Client: A tryptophan on a short helical stretch stands out at this site on Protein yippee-like, from Leptobrachium leishanense, and I have a 76-residue minibinder against it.

The target sequence is: MTANHAPAQAFSGFPEVLRGVAMAMERQDGGAAHCLSQDWIFMCHSCGTVLTDSWNLCDTHSALQVIIVLRLTDDVIVEPKMQVFLGGPLKGCAYLCLRCRSCNAIVGFSLCSANDAFLALRSLFCLHKKQVTCYMLNSRVVIPGIQFHMKLQPLSGQIEERIP

The starting design is: QTLTASQLKRILRHLVKKYKSFGMDKEFAEIIEEEVENDDKTIEELSELIEKLVKKMRKVNKKYKLKKLRFIIKRN

Predicted complex (target, then binder):
Amino acid sequence: MTANHAPAQAFSGFPEVLRGVAMAMERQDGGAAHCLSQDWIFMCHSCGTVLTDSWNLCDTHSALQVIIVLRLTDDVIVEPKMQVFLGGPLKGCAYLCLRCRSCNAIVGFSLCSANDAFLALRSLFCLHKKQVTCYMLNSRVVIPGIQFHMKLQPLSGQIEERIP
Amino acid sequence: QTLTASQLKRILRHLVKKYKSFGMDKEFAEIIEEEVENDDKTIEELSELIEKLVKKMRKVNKKYKLKKLRFIIKRN
């Protein structure tokens, strides 16, 4: 069960930017679409505590080296102290630190304010890939978070498959 | 790299909780909850329980992925 507060209370909601057409999935020889078709558990790299899962997976971001998720388990603490990035692509953005309850490791951040490029992240949680271990439920494979990548599966493909 | 029995139990507890939140078969969930507390479960037995649970959850997986896709489209 996730009981984490999304910083959405600071935002009053999602900005609505709708394109209307599912993003076309670029063909990949490396199997990025294959990773999206799998079920994963995301665990704290330091202690193995379950942080979230792929049912909550929204995106990954290569420049930020994060896994972006909608919800976290109760074992992730969202620290209430607002901080500001002093450098990097998020310089000037306000954020809350995310910590593992079990070992107190910093596992990521949640943006409270952002420039236009990152406004959509304000209601989400960003886990640092290097602080995450991924467990693939279908094959029992463990990989480090830095090896985790995803691509969107097109909406039309999802709808065309029979719904149980 | 392999997971310990303790790590697999954590995963299983998490998945049972998620399974129940999908409104799925509570009787099956309760059976799994009881089994996960058995100290004698081997890594293989725990992994098999996880696989059974994930297999049942796959019926709702497409619905959940569609929800995520709508969310991502809004961001673009």

Consultant: That is the target's Trp55, which the binder's first and third helices both touch. All the structures and effects we discuss are computed predictions, with no experiment behind them.

Client: Is p.Lys63Glu, in the binder's third helix, favourable or unfavourable for binding?

Consultant: Neither; it looks neutral in the prediction. Neither side chain keeps a contact with the target. The binder shifts and its Gln1 leaves target Val142, at no evident cost, so the start remains the running best.

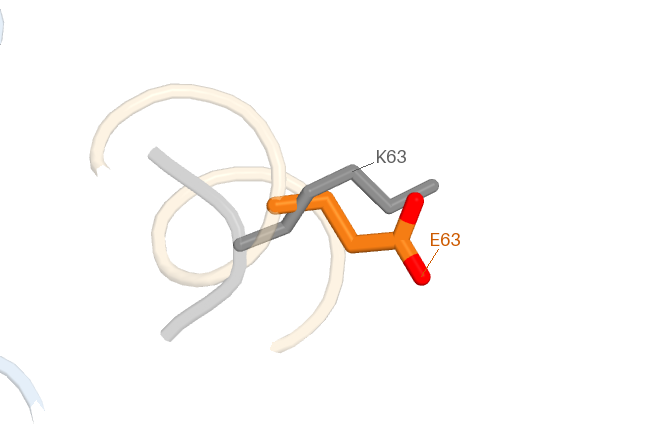
The p.Lys63Glu site, with the old side chain gray and the new one orange; target residues, blue in close-ups, are too distant to appear. Dashes in these pictures mark polar contacts in a single prediction; the text counts only contacts that most of the models share.

Client: Evaluate p.Leu69Ala, in the same helix: better binder, worse binder, or equivalent?

Consultant: Equivalent, as modelled. Leucine only grazes target Gln153, so alanine, which makes no lasting contact, probably has little to lose. The pose moves and binder Lys68 gains a hydrogen bond to the backbone of target Trp55, but the candidate is not kept.

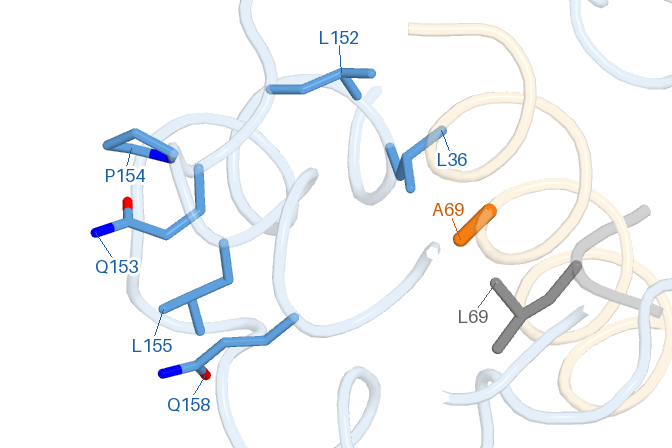
The p.Leu69Ala site, near target Leu36, Gln153 and Pro154.

Client: Would p.Phe22Trp, in the first helix, be preferred over the running best?

Consultant: Yes, it is predicted to bind better. Phenylalanine hardly reaches target Trp55, whereas tryptophan rests against it in an adjusted pose. The larger ring system plausibly closes a gap between aromatic surfaces. This candidate becomes the running best.

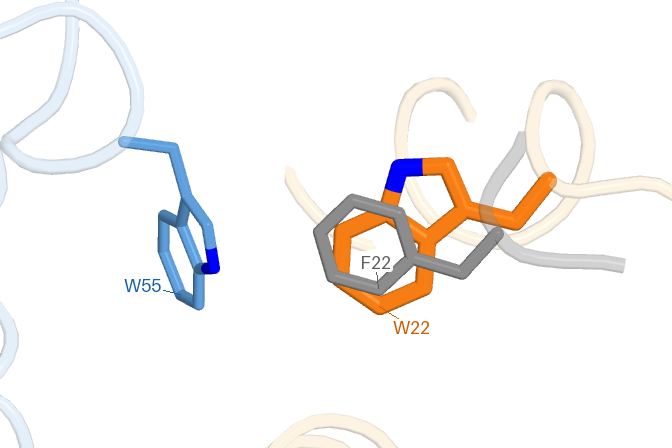
The p.Phe22Trp site beside target Trp55.

Client: Is p.Asn38Arg, in a binder loop, favourable or unfavourable?

Consultant: It is computed to be neutral. Neither asparagine nor arginine engages the target. A shift brings binder Ile73 against target Ile68 without overall benefit, so asparagine stays.

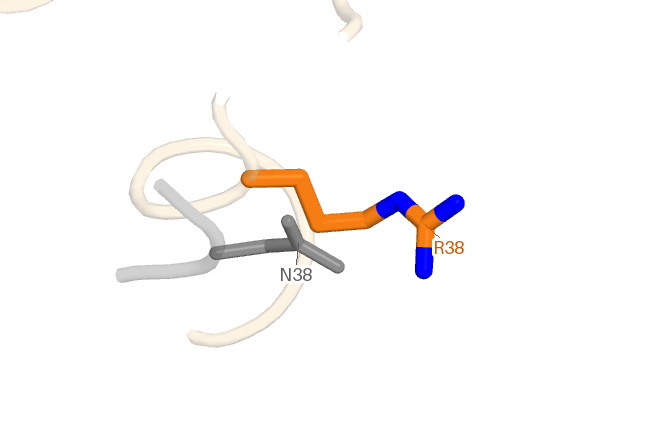
The p.Asn38Arg site, with no target residue near enough to draw.

Client: Does p.Lys68Thr, in the third helix, make a better, worse or equivalent binder?

Consultant: A better binder, by prediction. Lysine merely brushes target Trp55; threonine hydrogen-bonds to that residue's backbone and nestles against target Asn56 and Leu70. Its short branch, with both a hydroxyl and a methyl group, seems suited to this partly polar, partly greasy spot.

The binder also repositions. Its Asn61 now hydrogen-bonds to target Asp39 and lies against Trp55, and its Lys62 bonds to the backbone of target Met25, while its Arg58 loses a bond to target Asn138. The mutation joins p.Phe22Trp in the running best.

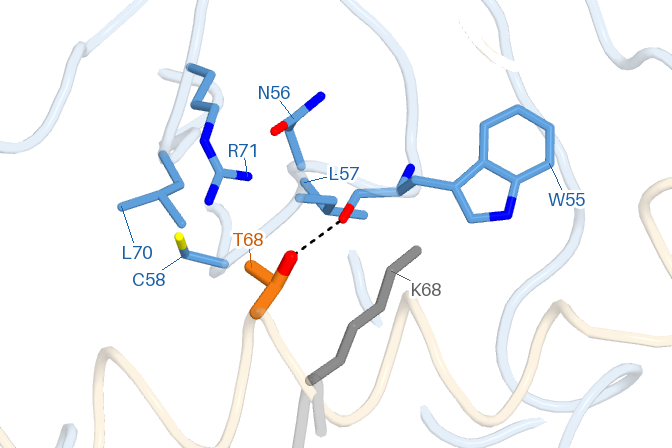
The p.Lys68Thr site, with the old binder laid onto the new pose, among target Trp55, Asn56 and Leu70.

Client: Would p.Ser21Glu, in the first helix, be preferred for engaging the target?

Consultant: No; neither version is expected to bind better. Although next to binder Trp22, this position makes no stable target contact with either side chain. Serine stays.

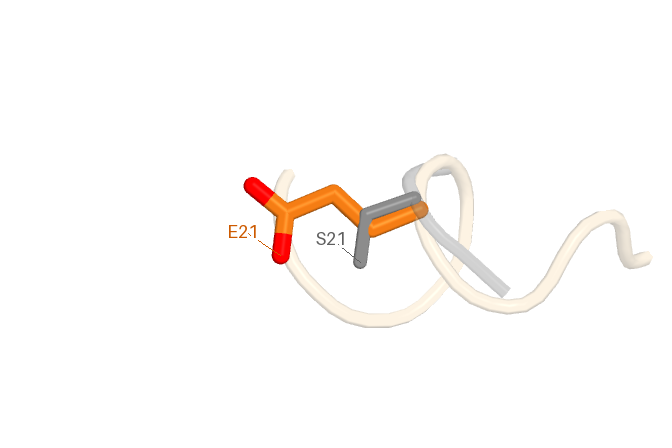
The p.Ser21Glu site, with no target residue in drawing range.

Client: On the present running best, is p.Lys63Glu favourable or unfavourable?

Consultant: Unfavourable, the prediction says. Neither residue holds the target directly, yet the pose changes: binder Lys62 loses its bond to target Met25, binder Thr68 leaves target Asn56, and binder Asn76 leaves target Ala120. The position's own contacts don't explain this. A mutation that is neutral in one design can be costly in a close relative.

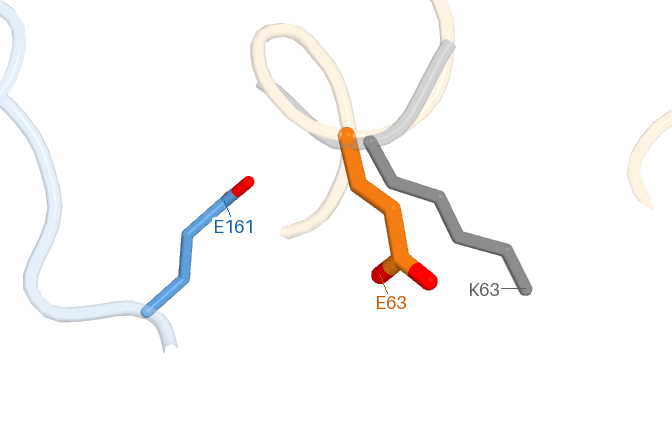
The p.Lys63Glu site, with the old binder laid onto the new pose, near target Glu161.

Client: How does p.Arg10Val, in the first helix, rate: better, worse or equivalent?

Consultant: Equivalent in predicted binding. Arginine's hydrogen bond to the backbone of target Cys47 gives way to valine's contact with target Val50, and binder Asn76 loses target Ala120. The new nonpolar contact may offset the losses. Arginine is retained.

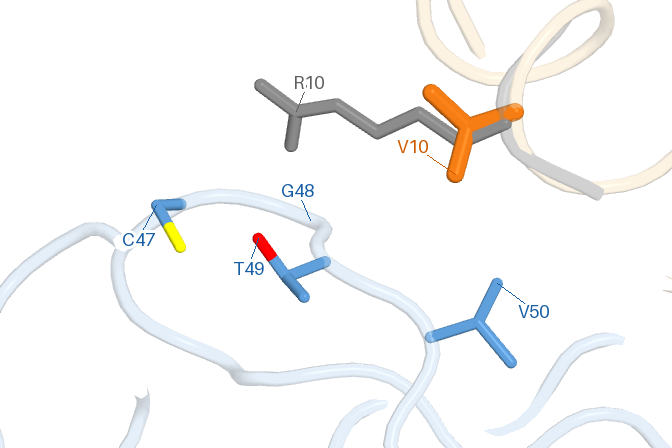
The p.Arg10Val site alongside target Cys47 through Val50.

Client: Would p.Leu66Glu, in the third helix, beat the running best?

Consultant: No; their modelled binding is about the same. Leucine lies against target Ala22, Met25 and Glu26, and glutamate keeps none of these contacts. As the pose moves, binder Arg58 and Asn61 release target Asp39, and binder Met57 leaves target Trp55. In return, binder Glu51 settles against target Arg140, and binder Asn61 gains a backbone hydrogen bond with Trp55. That may compensate, though the contacts don't fully explain the tie. Leucine stays.

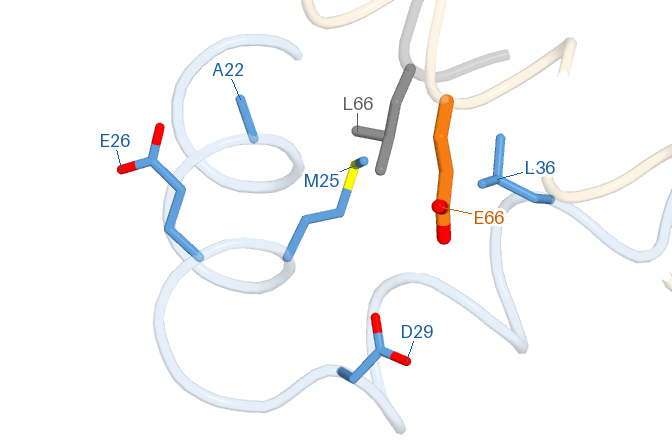
The p.Leu66Glu site facing target Ala22, Met25 and Glu26.

Client: State whether p.Phe71Lys, further along that helix, is favourable or unfavourable.

Consultant: Neither, as computed. Both side chains touch target Leu70, lysine presumably through its hydrocarbon stem. Its positive charge sits near target Arg71 without an evident net penalty. Phenylalanine remains.

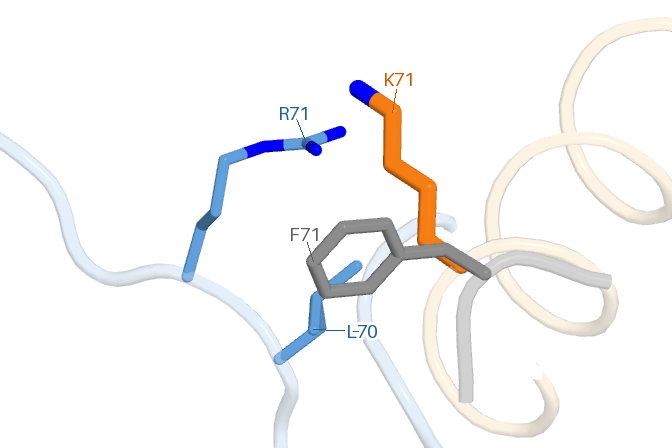
The p.Phe71Lys site with target Leu70 and Arg71.

Client: Evaluate p.Lys65Phe, also in the third helix.

Consultant: It is predicted to be a worse binder. Lysine forms a salt bridge with target Asp39 and lies along Trp55. Phenylalanine instead meets target Phe11 in an altered pose, where binder Lys62 loses its bond to target Met25 and binder Leu66 leaves target Ala22 and Met25. The likely lesson is that a ring cannot replace a flexible stem with a charged tip here.

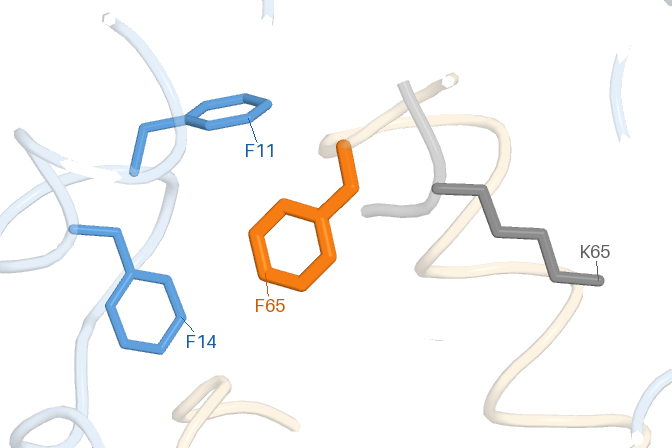
The p.Lys65Phe site, with the old binder laid onto the new pose, near target Phe11 and Phe14.

Client: Would the p.Thr68Asn candidate be preferred over the running best?

Consultant: No, the running best is expected to bind better. Asparagine keeps none of threonine's contacts with target Trp55, Asn56 and Leu70. The binder moves, and its Lys62, Lys65 and Leu66 lose contacts with target Met25, Trp55 and Ala22, respectively. Since lysine also does less well here, polarity alone seems insufficient; threonine's compact, branched shape probably matters.

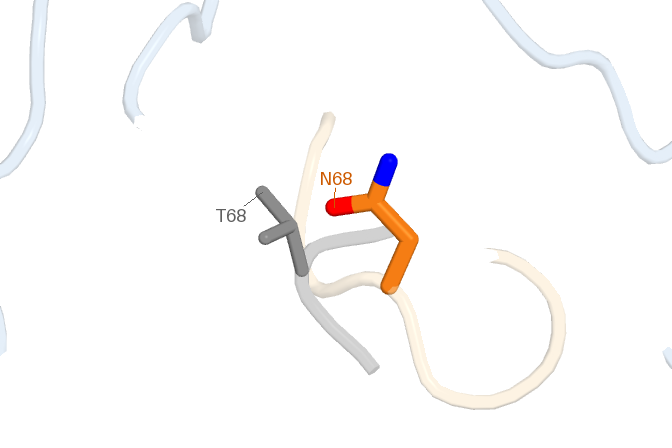
The p.Thr68Asn site, with the old binder laid onto the new pose and no target residue close enough to show.

Client: Is p.Arg70Tyr, in the same helix, favourable or unfavourable?

Consultant: Its predicted effect is neutral. Arginine rests on target Glu26 and forms a salt bridge with it. Tyrosine keeps that packing, substitutes a hydrogen bond and reaches target Ala22, while binder Leu69 and Asn76 lose target Val21 and Ala120, respectively. It looks like an even trade, and arginine stays.

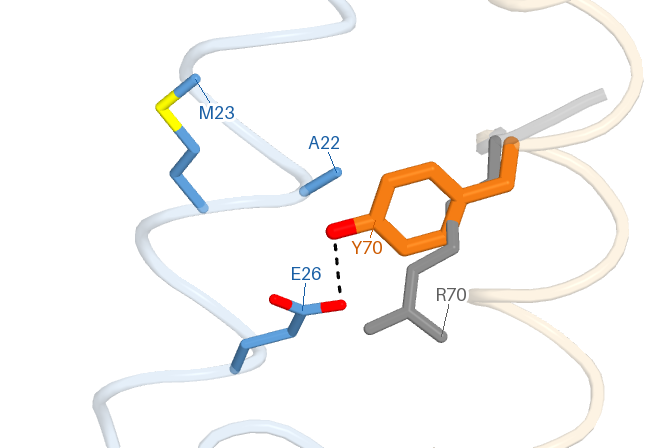
The p.Arg70Tyr site beside target Ala22, Met23 and Glu26.

Client: Is p.Asn76Phe, at the binder's C-terminus, better, worse or equivalent?

Consultant: Equivalent, as modelled. Asparagine touches target Pro15 and Ala120, and phenylalanine adds target Phe14 and Leu18. The extra hydrophobic contact brings no clear gain, perhaps because a chain end is mobile. It is not carried forward.

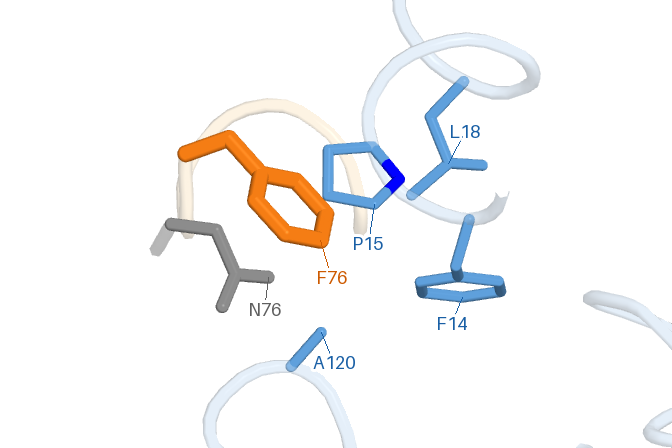
The p.Asn76Phe site among target Phe14, Pro15, Leu18 and Ala120.

Client: Would p.Lys18Asn, in the first helix, be preferred?

Consultant: No, predicted binding is better with lysine, which forms a salt bridge with target Asp53 and leans on Trp55. The shorter, uncharged asparagine offers only a hydrogen bond to Asp53. The shifted pose adds contacts, including binder Arg58 to target Asn138, but binder Asn61 and Lys65 release target Asp39, and binder Lys62 loses its bond to target Met25. Both reach and charge probably count.

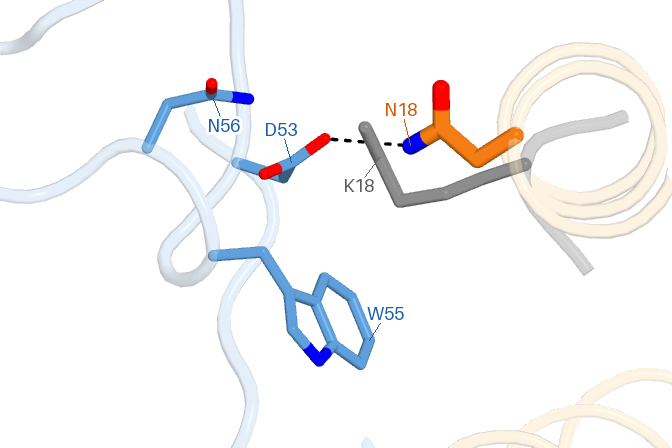
The p.Lys18Asn site with target Asp53, Trp55 and Asn56.

Client: Is p.Arg10Ser favourable or unfavourable?

Consultant: Neither, by prediction. Serine gives up the bond to the backbone of target Cys47 and only skims Val50, while binder Asn76 leaves target Ala120. With valine also tolerated, that bond appears dispensable. The running best is unchanged.

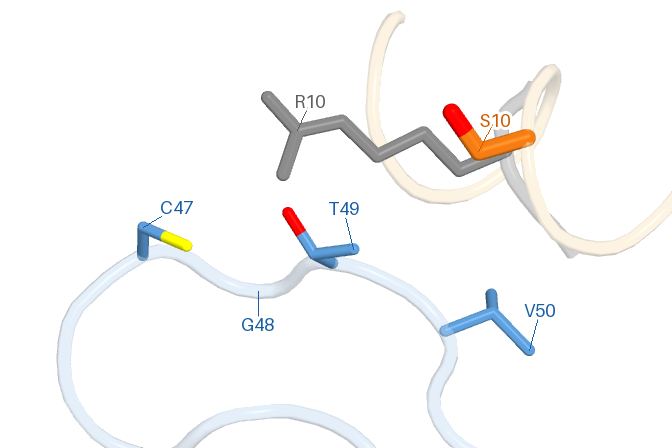
The p.Arg10Ser site alongside target Cys47 through Val50.

Client: Which design is best overall?

Consultant: The one carrying p.Phe22Trp and p.Lys68Thr. It is predicted to bind better than the start, and its interface is modelled with confidence.

Its sequence is: QTLTASQLKRILRHLVKKYKSWGMDKEFAEIIEEEVENDDKTIEELSELIEKLVKKMRKVNKKYKLKTLRFIIKRN

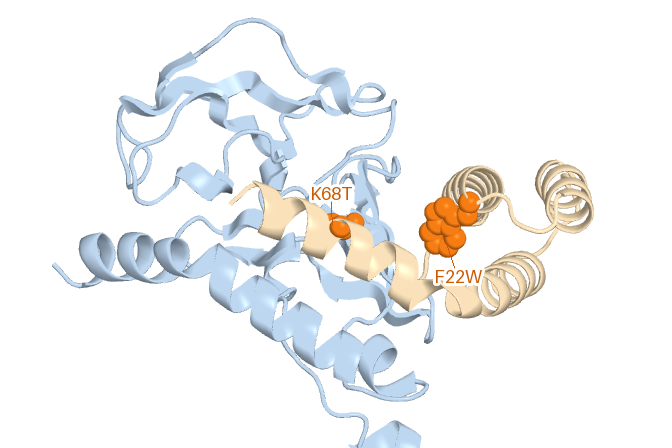
The whole final complex, with the target pale blue, the binder pale orange, and binder Trp22 and Thr68 as orange spheres.

Client: What does this target want from a binder?

Consultant: The predictions favour surrounding target Trp55 and pairing with the acids nearby. On the binder, that means a large aromatic at 22, a compact threonine at 68 to meet Trp55's backbone, and lysines at 18 and 65 that touch the tryptophan while bridging to target Asp53 and Asp39, respectively.

Binder Leu3, Leu8, Ile11, Leu15 and Val54 cover the target's hydrophobic patch of Ile41, Met43, Tyr135, Leu137 and Val142, and binder Glu44 and Glu51 pair with target Arg140, though no candidate tests these positions. Binder positions 10, 21, 38, 66, 70, 71 and 76 accept the substitutions tried without clear gain.

The predictions argue against asparagine at 18 or 68, phenylalanine at 65 and, in the improved design, glutamate at 63. Each shifts the pose and costs contacts beyond the mutated residue.